Design review of a minibinder against a KTSC domain-containing protein

The target was a KTSC domain-containing protein from Mycobacteriales.

Target sequence: MKFDDTFFSKEDRYSLGIESTSGRYYASIPVSNGIVDYEEYYQISPEQYRIFLDDKTAAIEFVEACRRHEHDELLLQQPGSNRGTPV

Starting binder sequence: MDEELKKLLKEVGFSEKEIEDIIKNMEDEYKKILLGLIKYYKEEVPDMPIEELKKFLESYIEGAKNGNVRLKSEDGLSELKRKMREKLKELLQ

Computed backbone of the complex, before any changes:
């Protein structure tokens, strides 16, 4: 997989982008497991991608749900045994 | 490098399936760091329990398989070596 960010929110700590191998859109959040920091990538629809670019409140609601693990079914990469927590 | 890494991961206690997944999904830059960590363990911190080493490596692998870890190639191994020493100090306290 190759993740290409197209939008970055420093304040709300998320990115939007396109996974270029499949063409799937994503929202991503930073996480840490105490040893490394990395990104968790959540698949979103093309419509969600366009909405989140224009509507910050909608994007924030979605990524906050991701932080609560309410969208784990959308993860593009399955978590392992040492999954990080949102940072 | 892959054959040496497979041998060392087996010695640490990873299953053949886990090792194949690591080799298949991890970019060479991160495999080199993983190899460096195991060699560092053997040379400098062999008193760390092997189960703690495995947990440490699993935490690194979790991020490195994604290809987006916040490690610079030159500084990343040194940072992780320091964290391994810190873990050993915590275990001895």
């Amino acid at each position: 997989m190759k993740f290409d960010d197209t939008f970055f929110s420093k304040e709300d700590r998320y990115s939007l982008g396109i996974e270029s191998t499949s063409g799937r859109y994503y929202a991503s959040i930073p996480v840490s497991n105490g040893i490394v920091d990395y990104e968790e990538y959540y698949q979103i629809s093309p419509e969600q991608y366009r909405i989140f670019l224009d509507d910050k409140t909608a994007a924030i609601e979605f990524v906050e749900a991701c932080r609560r693990h309410e969208h784990d079914e959308l993860l593009l990469q399955q978590p392992g045994s040492n999954r990080g927590t949102p940072v | 490098m892959d054959e040496e890494l497979k041998k060392l991961l087996k010695e640490v206690g990873f299953s053949e399936k886990e090792i194949e997944d690591i080799i298949k999904n991890m970019e060479d830059e991160y495999k080199k760091i993983l190899l460096g960590l195991i060699k560092y363990y053997k040379e400098e911190v062999p008193d760390m329990p092997i189960e703690e080493l495995k947990k440490f490596l699993e935490s690194y692998i979790e991020g490195a398989k994604n290809g987006n870890v916040r490690l610079k190639s030159e500084d990343g191994l040194s940072e992780l070596k320091r964290k391994m020493r810190e873990k050993l100090k915590e275990l001895l306290q």

All structures and effects on binding were computed rather than measured, and may be mistaken.

The first variant, F56->L in the binder's fourth helix, scored far below the starting design, its parent. F56 had rested against target I35, and with leucine the binder could not be placed reliably. The smaller side chain may have covered that hydrophobic residue less well.

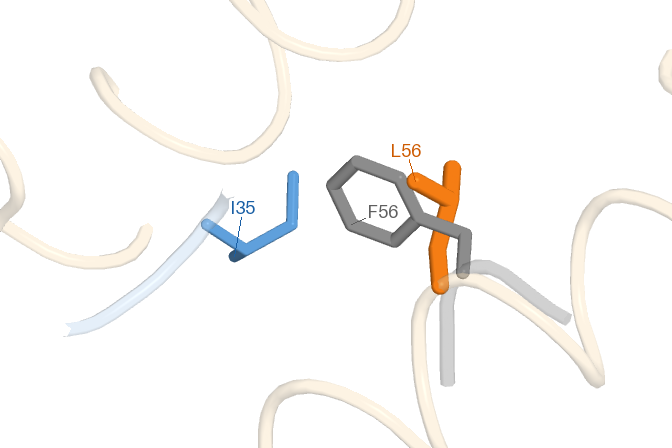
F56->L beside target I35, with the old side chain in gray, the new one in orange and the target in blue. Dashes in these pictures mark polar contacts in a single prediction; the text counts only contacts that most of the models share.

With G63->Q, predicted binding was much weaker. Binder G63, on the same helix, had only grazed target V36 and Y38, and glutamine gave no dependable binding geometry. A long polar side chain probably fitted poorly so near these residues.

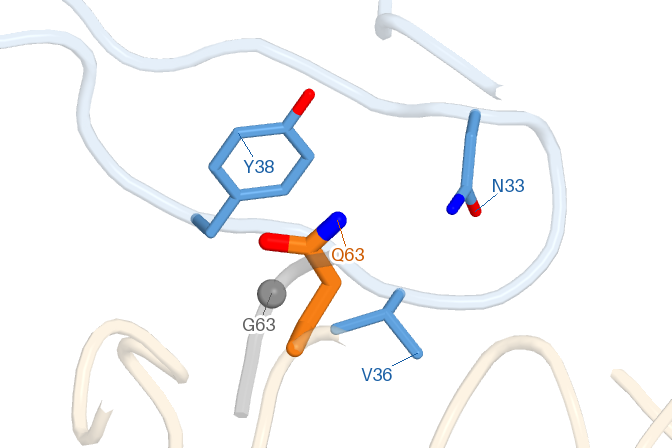
G63->Q with target N33, V36 and Y38.

F56->W lowered computed binding. Tryptophan still lay against target I35, as phenylalanine had, so the contacts did not explain the loss. Together with the leucine result, it suggested a preference for the size and shape of phenylalanine.

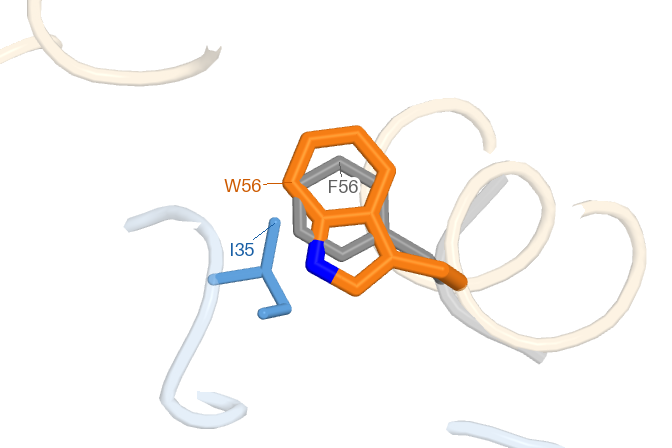
F56->W beside target I35.

E62->M + N68->P + L71->V made the modelled interaction much weaker. In the parent, E62 had hydrogen-bonded to the backbone of target G80 and N82, N68 had bonded to target Y41, and L71 had brushed target V36. The variant's placement was uncertain, and no single mutation could be blamed.

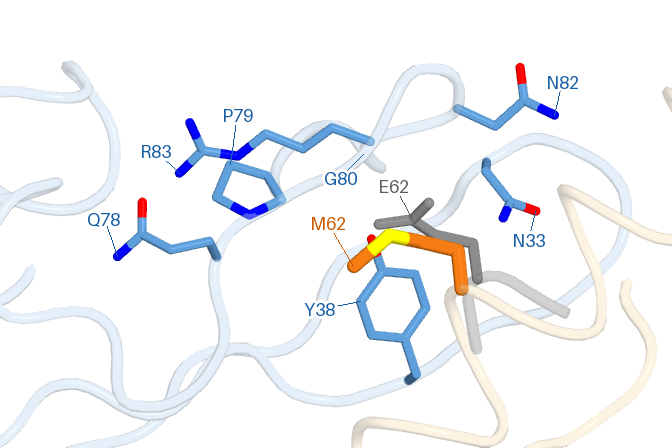
E62->M among target Y38, G80, N82 and R83.

S59->M + E62->N + N66->H scored far below the parent. Binder S59, E62 and N66 had formed a polar stripe along the fourth helix, with hydrogen bonds to target N33, Q77, G80 and N82. Disturbing that network may have been costly, but the new complex was too uncertain to show how.

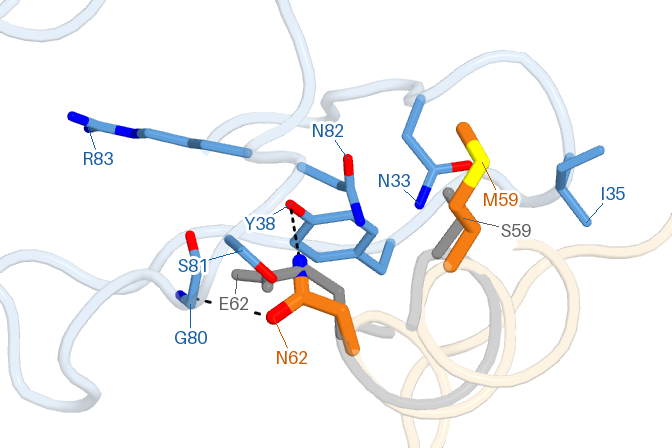
S59->M and E62->N near target N33, I35, G80 and N82.

For V69->A + R70->K + K83->E, computed binding fell steeply and no clear binding mode emerged. Binder V69 had touched target V36, R70 had paired backbone to backbone with target D37, and K83 had hydrogen-bonded to the backbone of target I35. Lost hydrophobic contact and the charge reversal were both plausible causes.

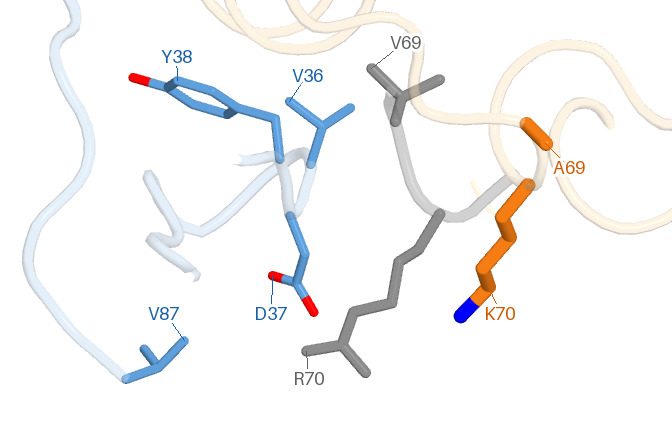
V69->A and R70->K laid onto the parent's pose, near target V36, D37 and Y38.

Predicted binding was weaker with S59->D + E62->M + G63->A. The original residues had faced target I35, Y38 and the loop around target N82. Methionine could not have kept the side-chain hydrogen bonds of glutamate, although without a trustworthy complex its share of the loss was unknown.

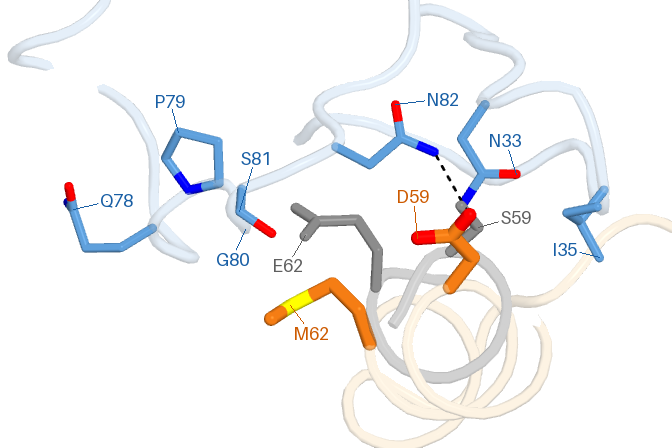
S59->D and E62->M near target N33, I35, G80 and N82.

L80->A, in the binder's fifth helix, weakened the modelled interaction greatly and left the binder without a settled position. L80 had made only glancing contact with target I35 and V36, too little to explain the drop. It may also have supported the binder's own fold.

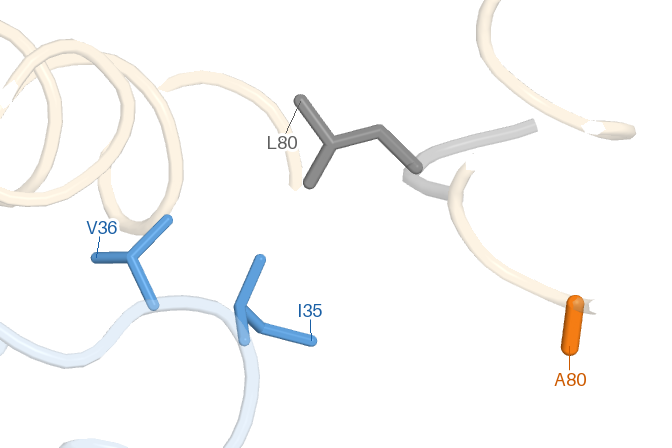
L80->A laid onto the parent's pose, beside target I35 and V36.

E62->M + V69->E + R70->K sent computed binding sharply down, with no reliable arrangement of the two chains. The variant removed the glutamate that had bonded to the backbone of target G80 and N82, and put a charge where valine had met target V36. Either could have hurt.

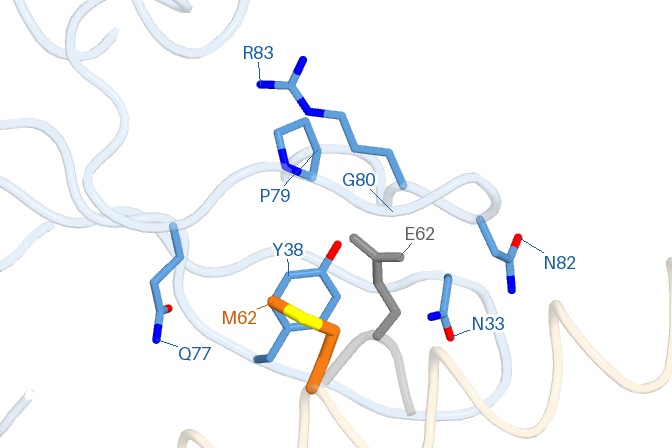
E62->M with target Y38, Q77, G80 and N82.

The variant E58->L + E62->Y + V69->M scored far below the parent. Binder E58 had only skimmed target S81 and N82, whereas E62 and V69 had sat firmly against target Y38 and V36, respectively. Those two positions were the likelier causes, but the new contacts could not be established.

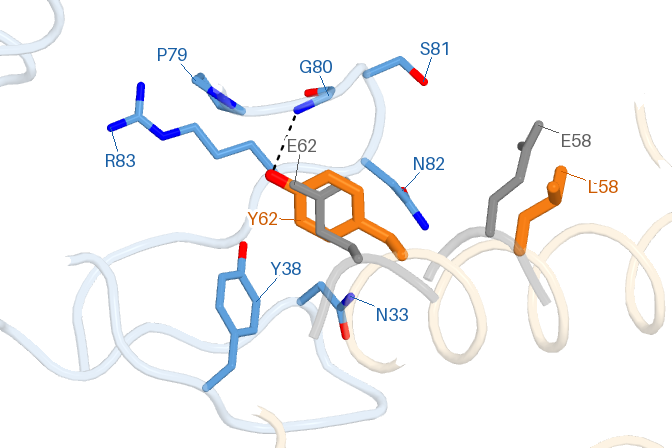
E58->L and E62->Y near target Y38, G80, S81 and N82.

With L80->K, predicted binding was far weaker and the docking was unresolved. Both alanine and lysine had now fared badly here, suggesting that the spot beside target I35 and V36 needed bulk and hydrophobicity together.

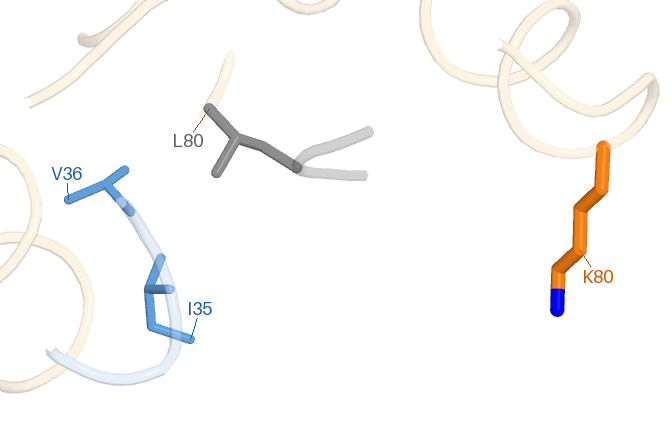
L80->K laid onto the parent's pose, beside target I35 and V36.

K83->D caused a large fall in computed binding. Binder K83 had lain along target I35 and donated a hydrogen bond to its backbone. Aspartate, short and negative, probably could do neither, and it yielded no well-defined complex.

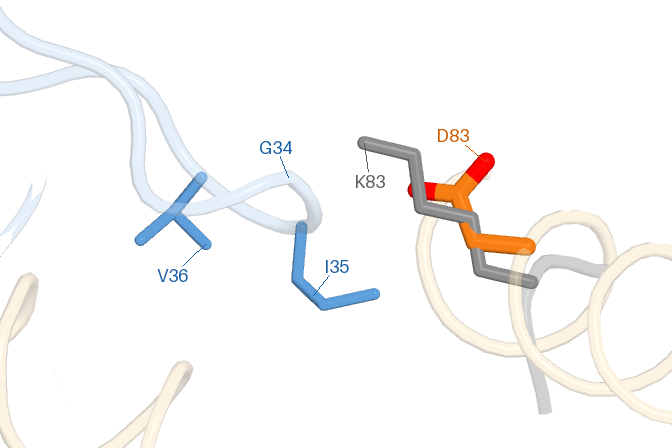
K83->D with target G34, I35 and V36.

K83->M made the modelled interaction much weaker too, again with uncertain placement. Methionine kept most of the length of lysine but lacked its amine. This implied that the charge or the hydrogen bond mattered, beyond simple contact with target I35.

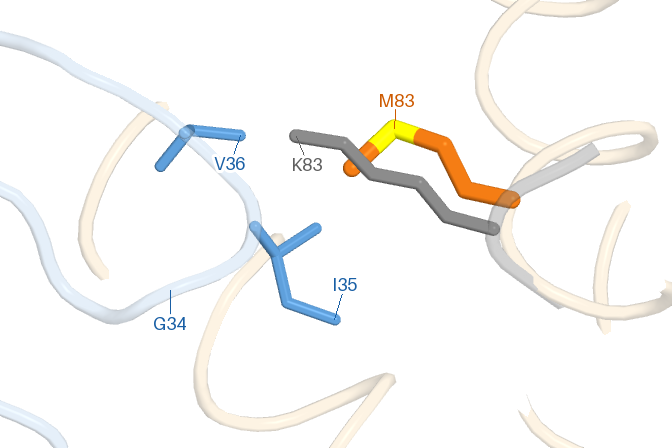
K83->M with target G34, I35 and V36.

E62->Y alone scored below the parent and gave no dependable structure of the pair. Glutamate had fitted among target Y38, G80, N82 and R83, and a bulky ring presumably could not reproduce its bonds to the loop backbone. The loss was smaller than when E58->L and V69->M came with it.

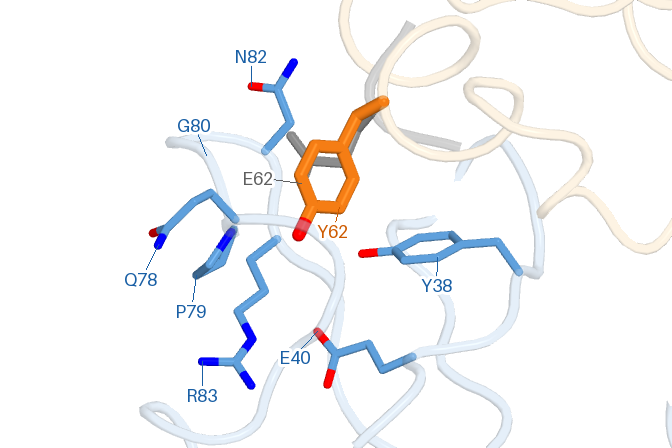
E62->Y among target Y38, G80, N82 and R83.

With G76->L, predicted binding was stronger, and this variant became the parent. Neither residue at this fifth-helix position made lasting contact with the target. Elsewhere, binder R70 gained contact with target Y38, L80 settled against target I35, and K83 bonded to the backbone of target G34, while S59 lost its hydrogen bond to target N82. Leucine favors helices more than glycine does, so it may have steadied this part of the binder.

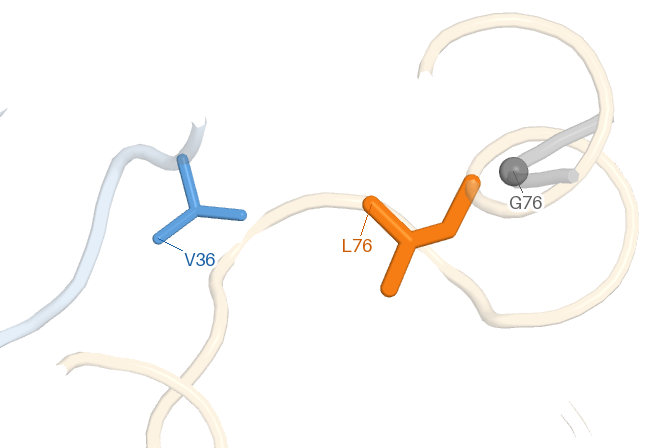
G76->L with target V36.

S59->A raised computed binding and was carried forward. Alanine kept the backbone hydrogen bond to target N33 and the contact with target I35, and added contact with target N82. Binder N68 also regained a hydrogen bond to target Y41. The serine hydroxyl, no longer bonded to target N82 in the parent, was apparently dispensable.

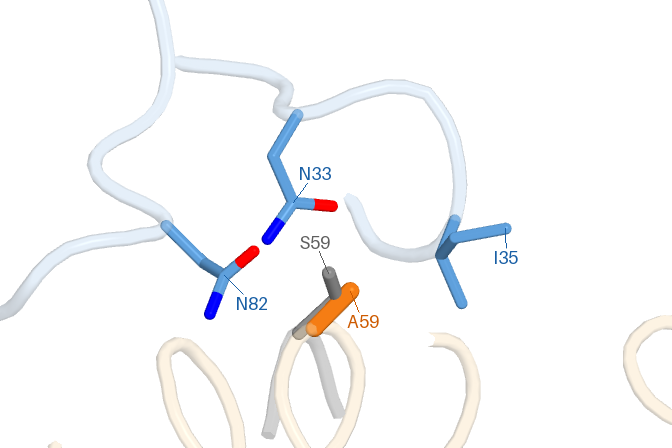
S59->A with target N33, I35 and N82.

E58->Y scored below this new parent. Tyrosine only brushed target N82, just as glutamate had, so the larger ring gained nothing visible and the contacts left the decline unexplained.

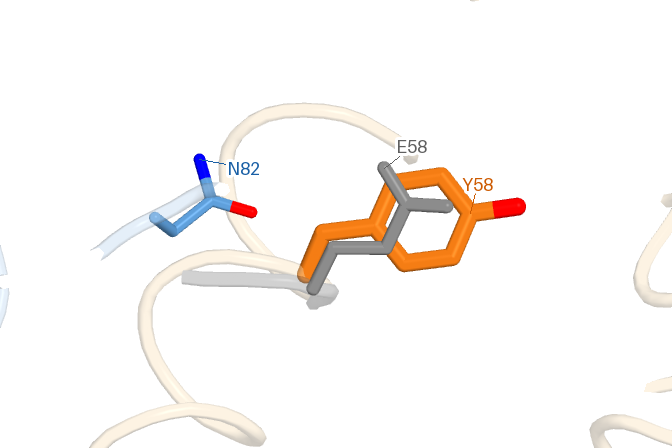
E58->Y beside target N82.

A59->K + G63->P + N68->Q strengthened the modelled interaction, and all three mutations were kept. Binder K59 retained the contacts of alanine and also leaned on target N33. P63 sat against target Y38, which glycine had only grazed, so its compact nonpolar ring may have fitted where glutamine had not. Q68 gave up target Y41 for contact with target Y38 and Q77 and hydrogen bonds to the backbone of target E39, including a main-chain pairing.

Binder R70 meanwhile gained a salt bridge to target D5 and a hydrogen bond to target Y41, while E62 let go of target N82 and R83. The interface seemed to shift toward the target's strands, but no one mutation could be credited.

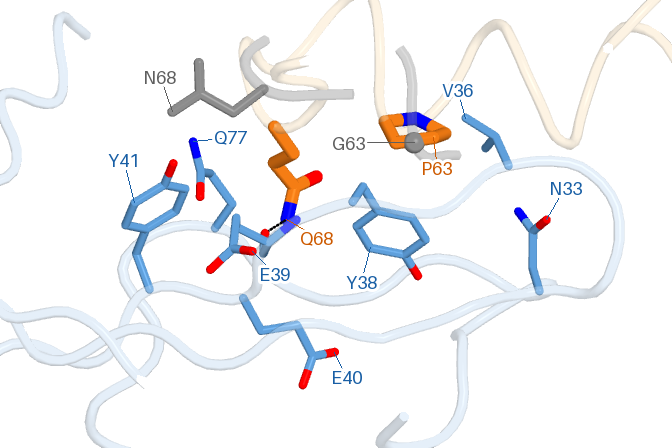
G63->P and N68->Q near target Y38, E39, Y41 and Q77.

After K59->Q, predicted binding was weaker. Glutamine added hydrogen bonds to target N33 and N82 but no longer nestled against target N33. Binder E62 also lost its hold on target G80, and R70 lost its bond to target Y41. The local gains apparently did not repay those losses.

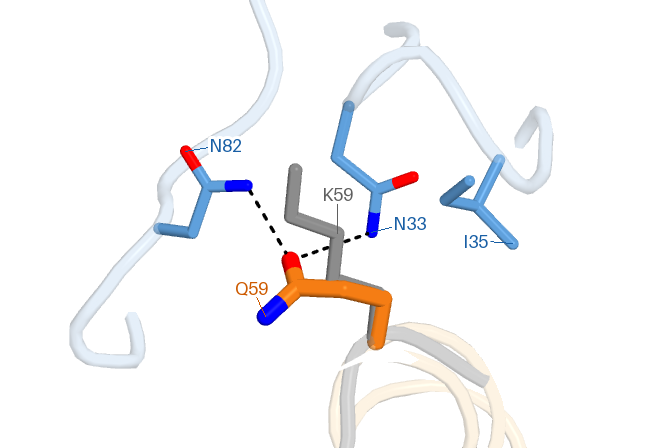
K59->Q with target N33, I35 and N82.

The best design was therefore the last parent, carrying S59->K + G63->P + N68->Q + G76->L relative to the start. Its predicted binding was far stronger than that of the starting design, and its interface was modelled with confidence.

Final binder sequence: MDEELKKLLKEVGFSEKEIEDIIKNMEDEYKKILLGLIKYYKEEVPDMPIEELKKFLEKYIEPAKNGQVRLKSEDLLSELKRKMREKLKELLQ

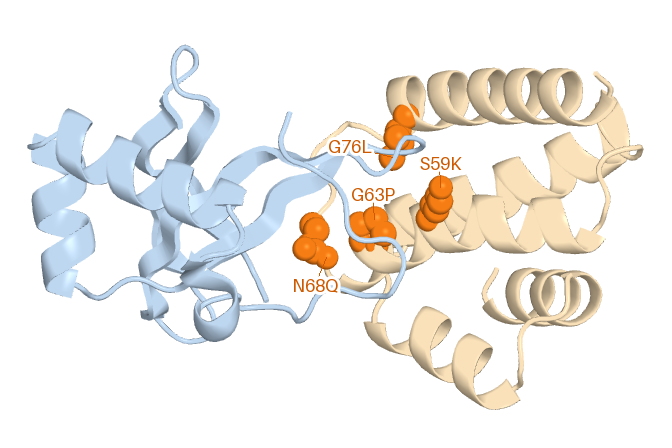
The whole final complex, with the target in pale blue, the binder in pale orange and the side chains that differ from the start as orange spheres.

Overall, the predictions favored hydrophobic cover for the target loop bearing I35 and V36. On the binder this meant phenylalanine at 56, leucine at 80 and a lysine at 83 able to reach the loop's backbone, along with valine at 69, which was never changed alone. Behind the interface, leucine was preferred to glycine at 76.

They also favored glutamate at binder position 62, bonded to the backbone of target G80, and the combination of K59, P63 and Q68, which engaged target N33, Y38 and E39 while binder R70 reached target D5 and Y41. At 59, alanine scored above serine and lysine above glutamine, so extra side-chain hydrogen bonding was no guarantee of a gain. The binder changes to avoid, by these predictions, were leucine or tryptophan at 56, tyrosine at 58 or 62, glutamine at 63, a small or charged residue at 80, and loss of the amine at 83.